# Editing a nanobody against a Brevundimonas RelE/ParE family toxin

Target toxin: MKVIVTPVAQADLRRLGQFLVAKSPRAARRAVNLIEEALISLQEMPDRTPIREDGIRELMVRFGAGGYVARYRVMADHVIVLRIFHMREDR

Starting nanobody: QVQLQESGGGLVQPGGSLRLSCAASGTSFSPFLNGWYRQAPGKERELVASIIGRRLTNYAESVEGRFTISRDNVKNTLYLQMNSLKPEDTAMYYCRDAVYDSWGQGTQVTVSS

Structure prediction before any mutation:
């Protein structure tokens, strides 16, 4: 099942990336690897997470003491990633 | 600051192929979001393809199945393989590192008989 990242979610990644590279390029590389791997995992069994509301699901990505959340929706032949944010943002 | 330089554009017949390259210098590409955009005369610049990390790719519907974005972290280069080219693909193509907000100067692709 294909995973599509929306323009809004790509803008989220831009914002997260800017924050991370300013603090630590090494941490930024680790974070993107974890996020990428997690999003790619949605190609299989994307409905393994509970539905939060209006068909939206959340995938948790642990990183250190916190992590990231990917909000997504499962469509007939693909997955759409809607938002990506740090857990403390909880958007 | 990352400095970006595109290459590989040119004139090609419909149905042909081109491979665009974007070399980064000054520093490496950011590990996050990089992409290719294009702008035809009189039109707005549009996203063609983007890549997150090394494997998670997204494409404009008009190029899906024909174009492939990839990156080579050793060569510090972003690629766009363009197959089955159509006259509507004629445009100036730009490489971007979205995290550093950096753009290349562009390379012209012209698809014409």

The site spans the toxin's strand at Lys2 to Val5 and helical surfaces from Gln10 to Val21 and Ala28 to Ile40. Every structure and binding verdict here comes from computation rather than experiment. Numbering is sequential along each chain, not by an antibody scheme. Each design edits the template, the best binder so far.

## p.Pro31Leu, p.Arg54Lys

Is this design predicted to outperform the template? Yes, and it becomes the new template.

In CDR1, Pro31 rests against target Ala28, Arg29 and Val32, whereas leucine reaches only Arg29. In CDR2, Lys54 keeps the backbone hydrogen bond to target Glu36. These contacts do not explain the gain.

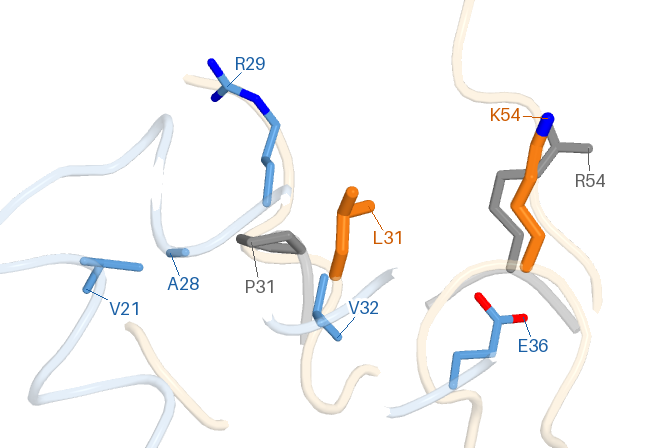
Edits p.Pro31Leu and p.Arg54Lys near target Arg29 and Glu36, with old side chains gray, new ones orange and target residues blue. The close-ups each come from a single predicted structure, whose polar contacts are dashed; the discussion ignores those that don't recur across predictions.

## p.Gly53Arg, p.Leu56Tyr

Is predicted binding preserved, improved or reduced? It is greatly reduced.

No reliable binding arrangement emerges. In the template's CDR2, Gly53 grazes target Val32 and Glu36, while Leu56 lies against target Val3, Val5 and Leu39. Larger side chains may not fit.

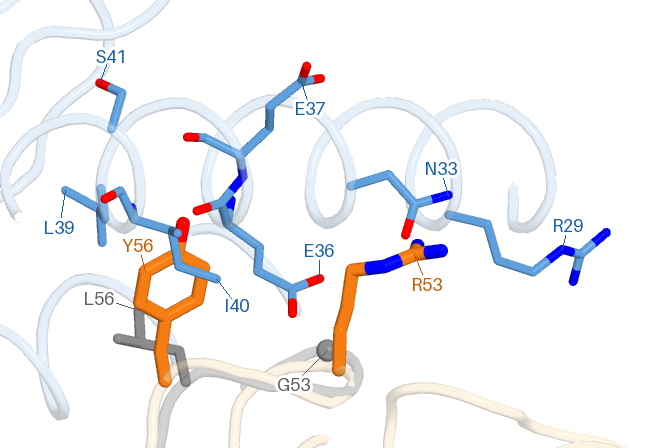
Edits p.Gly53Arg and p.Leu56Tyr, overlaid on the template's pose, near target Glu36 and Leu39.

## p.Arg96Gln, p.Val99Ile

Does the modelled binder become less sticky? Yes, it does.

In CDR3, Gln96 removes a positive charge near target Arg14 but makes no lasting contact. Ile99 adds Arg14 to valine's contacts with target Gly17, Gln18 and Val21. Both changes look reasonable, leaving the decline unexplained.

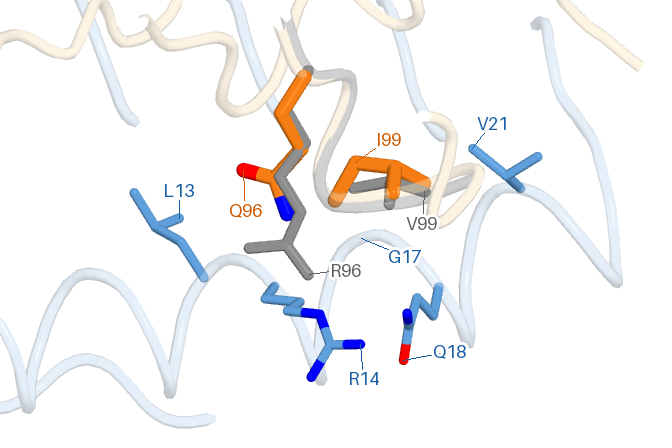
Edits p.Arg96Gln and p.Val99Ile near target Arg14, Gly17 and Val21.

## p.Phe32Leu, p.Tyr100Arg

Is this a stronger or weaker predicted binder? It is much weaker.

CDR1's Phe32 spans target Leu13, Gly17, Leu20, Ala28 and Val32; leucine retains only Gly17 and Val32. Target Val21 loses its packing with binder Tyr100 and Val99, and Arg100 merely brushes it. Reduced hydrophobic coverage may be responsible.

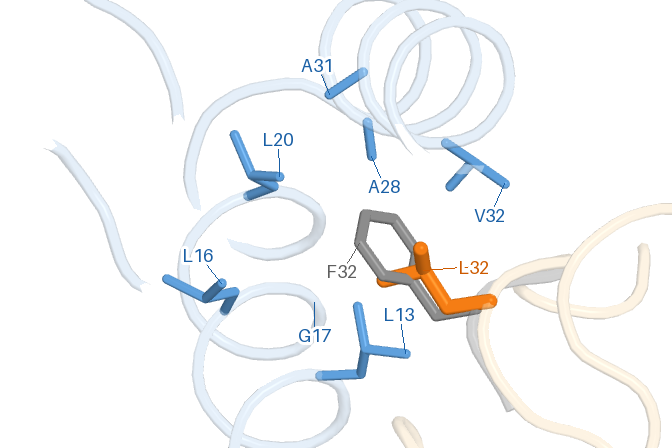
Edit p.Phe32Leu near target Leu13, Gly17 and Val32.

## p.Phe32Leu, p.Ala98Asp, p.Val99Ile

Is this design expected to bind more tightly than the template? Yes, and all three edits carry forward.

Unlike alanine, Asp98 in CDR3 forms a salt bridge with target Arg14, which also gains a hydrogen bond from framework Tyr37. Leu32 settles against target Ala28, Arg29 and Val32, and Ile99 covers target Gly17 and Val21. Charge pairing plausibly helps, though no edit is isolated.

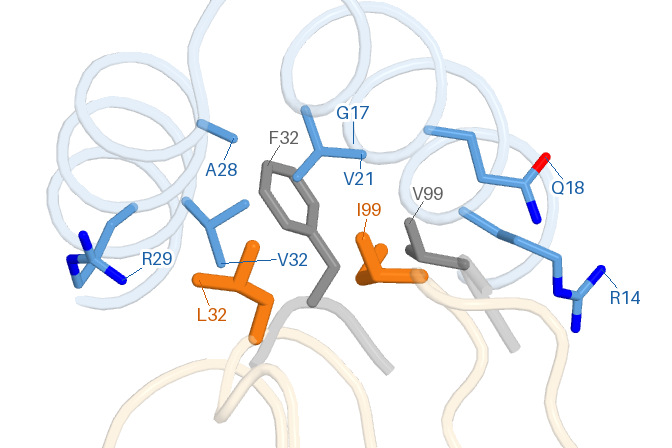
Edits p.Phe32Leu and p.Val99Ile near target Val21, Ala28 and Val32.

## p.Asn58Trp, p.Arg96Leu

Does this design outperform the template in the predictions? No, it falls far short.

CDR2's Asn58 hydrogen-bonds to the backbone of target Val5. Tryptophan gives this up to lie against target Pro7 and Gln10. Leu96 loses arginine's packing on target Arg14, and binder Tyr37 releases Arg14 too. Two anchors appear loosened.

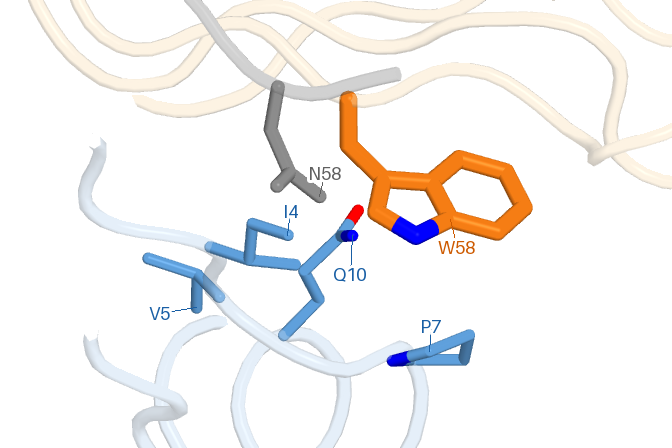
Edit p.Asn58Trp near target Val5, Pro7 and Gln10.

## p.Leu33Arg, p.Arg96Phe, p.Asp98Gly

What happens to computed binding? It drops sharply.

All three original residues touch target Arg14, and without them the model finds no convincing pose. Removing the acid while placing arginine at CDR1 position 33 probably makes this region inhospitable to Arg14.

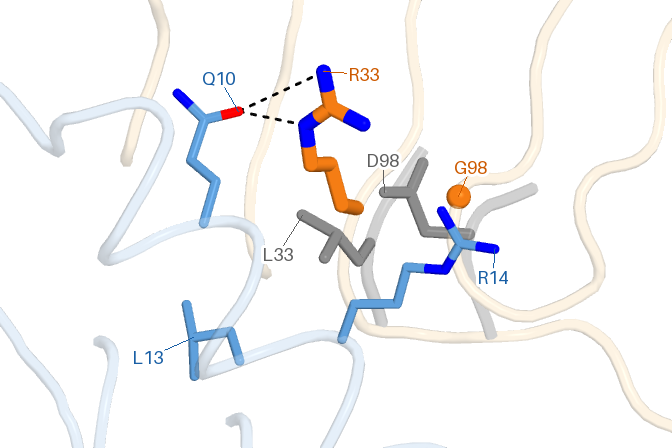
Edits p.Leu33Arg and p.Asp98Gly near target Gln10 and Arg14.

## p.Leu33Thr, p.Asn58Thr, p.Asp101Gln

Is the binder predicted to lose stickiness? Yes, a great deal.

Thr33 keeps target Arg14 but loses Gln10. Thr58 hydrogen-bonds to target Gln10 instead of the Val5 backbone, and binder Ile52 also leaves Val5, suggesting a weaker hold on the strand. CDR3 position 101 stays peripheral.

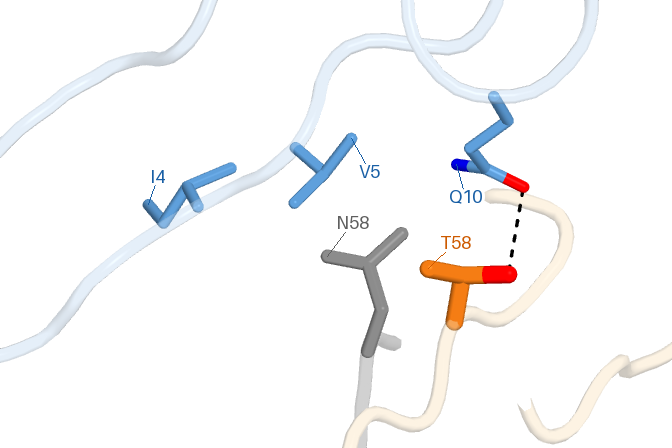
Edit p.Asn58Thr near target Val5 and Gln10.

## p.Leu31Pro, p.Leu32Phe, p.Ile99Val

Is modelled binding stronger or weaker? It is far weaker.

These reversions restore broad CDR1 packing, including target Leu13 and Leu20, and Val99 regains target Gln18. However, binder Leu33 and Tyr37 lose target Arg14. Asp98 remains, so its benefit may depend on the surrounding residues.

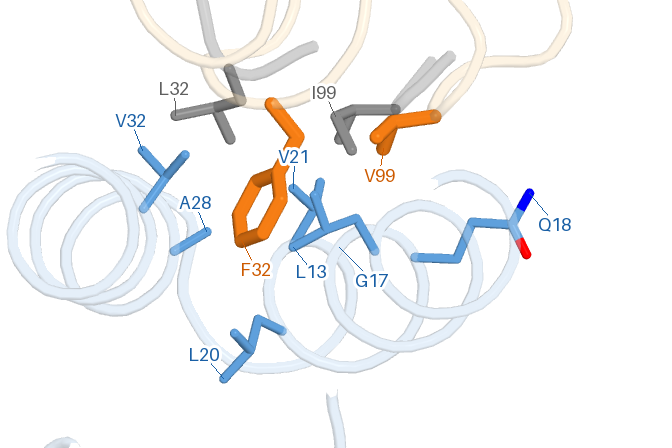
Edits p.Leu32Phe and p.Ile99Val near target Leu13, Leu20 and Val21.

## p.Lys54Arg, p.Asn58Gly

Is tighter binding predicted here? No, it is much looser.

Arg54 keeps the backbone bond to target Glu36. Glycine, lacking asparagine's amide side chain, loses the hydrogen bond to target Val5, which seems the likelier cause.

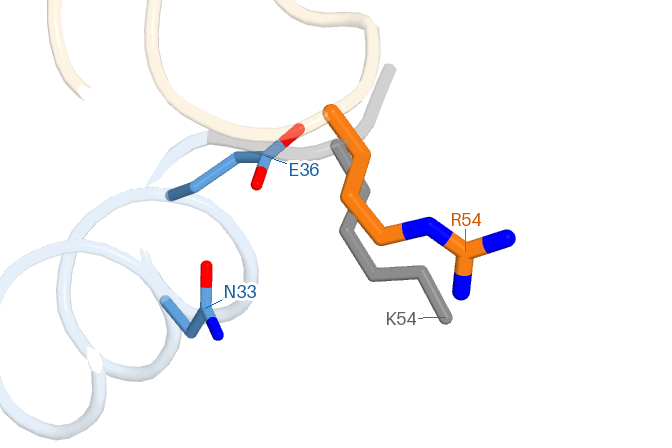
Edit p.Lys54Arg near target Asn33 and Glu36.

## p.Leu32Lys, p.Leu56Gly

Is this design expected to beat the template? No, it does far worse.

No dependable pose is found. Lysine puts a positive charge where Leu32 meets target Ala28, Arg29 and Val32, while glycine removes the side chain covering target Leu39 and Ile40. Either could undermine hydrophobic packing.

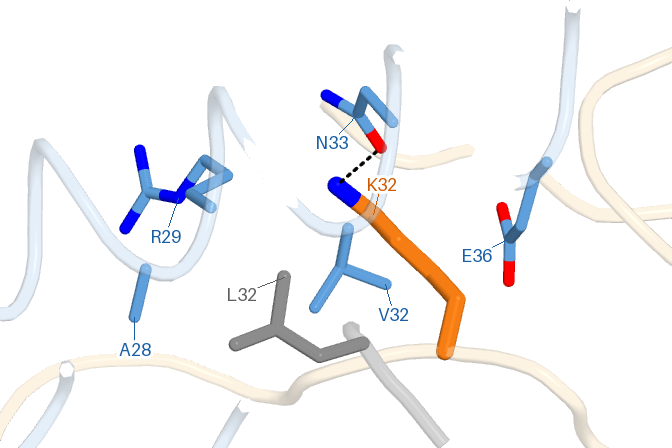
Edit p.Leu32Lys near target Ala28, Arg29 and Val32.

## p.Leu32Phe, p.Asp98Leu, p.Ile99Val

Does predicted binding hold, rise or fall? It falls steeply.

Phe32 and Val99 keep their predecessors' partners. Leu98 still touches target Arg14 but cannot form a salt bridge, and the backbone bond to target Gln18 and Tyr37's bond to Arg14 vanish. Packing alone seems a poor substitute.

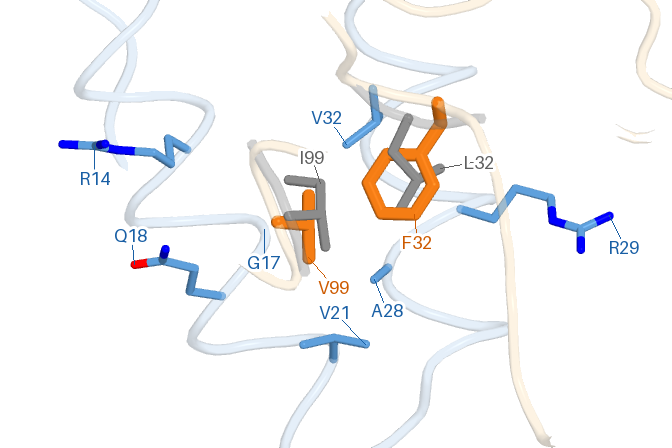
Edits p.Leu32Phe and p.Ile99Val near target Gly17, Val21 and Val32.

## p.Ile52Ser, p.Asp98Glu

Does the binder become less sticky in the model? Yes, markedly.

In CDR2, Ser52 trades packing against target Val5 and Leu13 for a hydrogen bond to target Glu36. The longer Glu98 preserves the salt bridge with target Arg14, but Tyr37's bond disappears. Lost hydrophobic contact or altered geometry could be responsible.

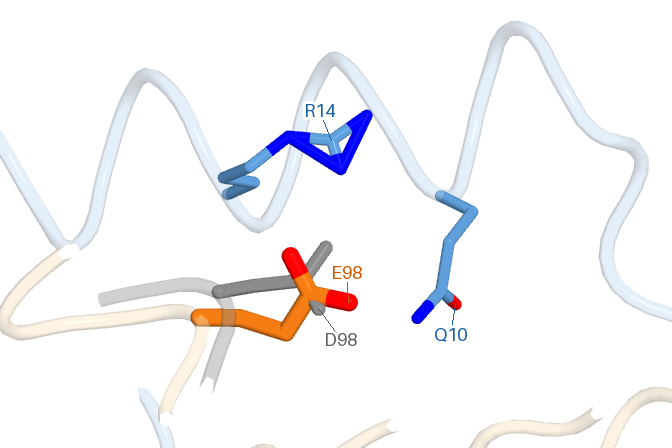
Edit p.Asp98Glu near target Gln10 and Arg14.

## p.Asn58Asp, p.Ile99Val

Is this a stronger or weaker binder by prediction? It is much weaker.

Aspartate matches asparagine's size but lacks its hydrogen-bond donor, and it makes no stable target contact. Val99 touches target Gln18 instead of Val21. Losing the bond to target Val5 again looks costly.

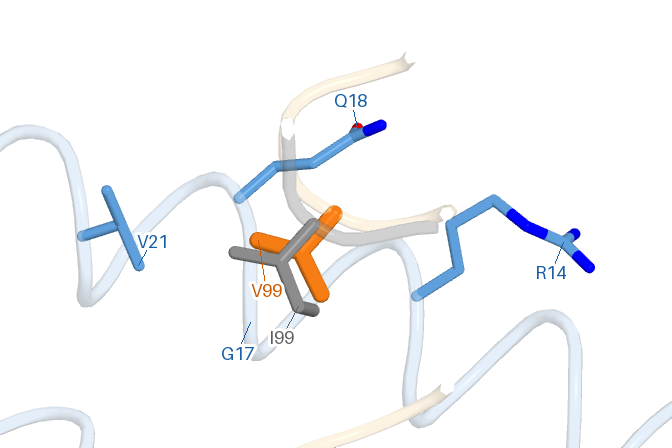
Edit p.Ile99Val near target Gly17, Gln18 and Val21.

## p.Arg55His, p.Ile99Ser

Does the model favor tighter binding? No, it predicts far looser binding.

CDR2's His55 keeps the backbone bond to target Glu36 but loses Ile40. Ser99 still meets target Gly17 and Val21, with less nonpolar surface, and binder Leu32 slips off target Ala28 and Arg29. Thinner packing may explain the drop.

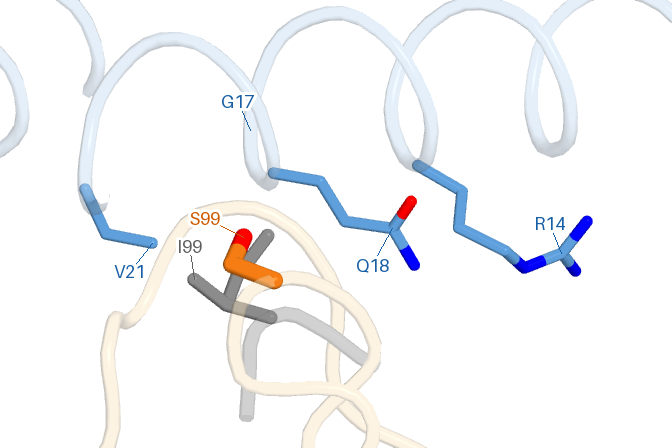
Edit p.Ile99Ser near target Gly17 and Val21.

## p.Leu31Arg, p.Thr57Ile

Is this design predicted to outperform the template? Yes, and both edits are kept.

Neither CDR1 position 31 nor CDR2 position 57 holds a steady target contact before or after, so direct contacts cannot explain the gain.

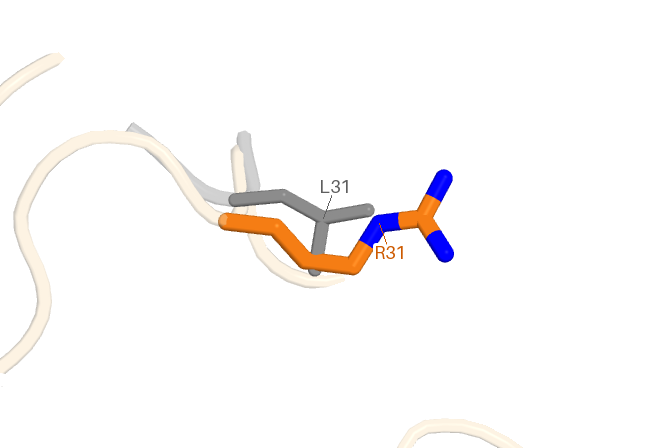
Edit p.Leu31Arg, with no target residue close enough to draw.

## The resulting nanobody

That last design is the best overall, with a confidently modelled interface and predicted binding far better than at the start. It carries p.Pro31Arg, p.Phe32Leu, p.Arg54Lys, p.Thr57Ile, p.Ala98Asp and p.Val99Ile.

Final sequence: QVQLQESGGGLVQPGGSLRLSCAASGTSFSRLLNGWYRQAPGKERELVASIIGKRLINYAESVEGRFTISRDNVKNTLYLQMNSLKPEDTAMYYCRDDIYDSWGQGTQVTVSS

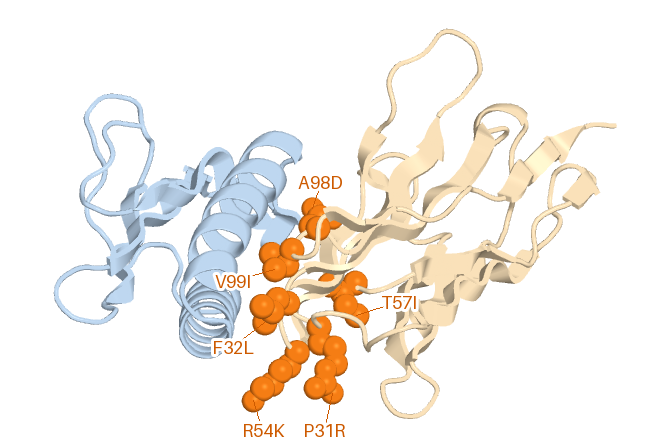
The whole final complex, with target pale blue, binder pale orange and side chains differing from the start as orange spheres.

## What this target wants

Edits always came in groups, so individual preferences are inferences. The predictions favor surrounding target Arg14 with a short acid at binder position 98, Tyr37's hydroxyl and packing from Leu33 and Arg96. They also favor Asn58's amide against the target Val5 backbone.

Aliphatic side chains suit the hydrophobic patches: Leu32 on target Ala28 and Val32, Ile52 on Val5 and Leu13, Leu56 on Leu39 and Ile40, and Ile99 on Gly17 and Val21. Binder residues 54 to 56 hold target Glu36 through backbone bonds, while Arg55 and Glu64 pair with target Glu37 and Lys2.

The predictions disfavor designs that replace Asn58 or Arg96, crowd positions 53 and 56, or make the aliphatic contacts polar or charged.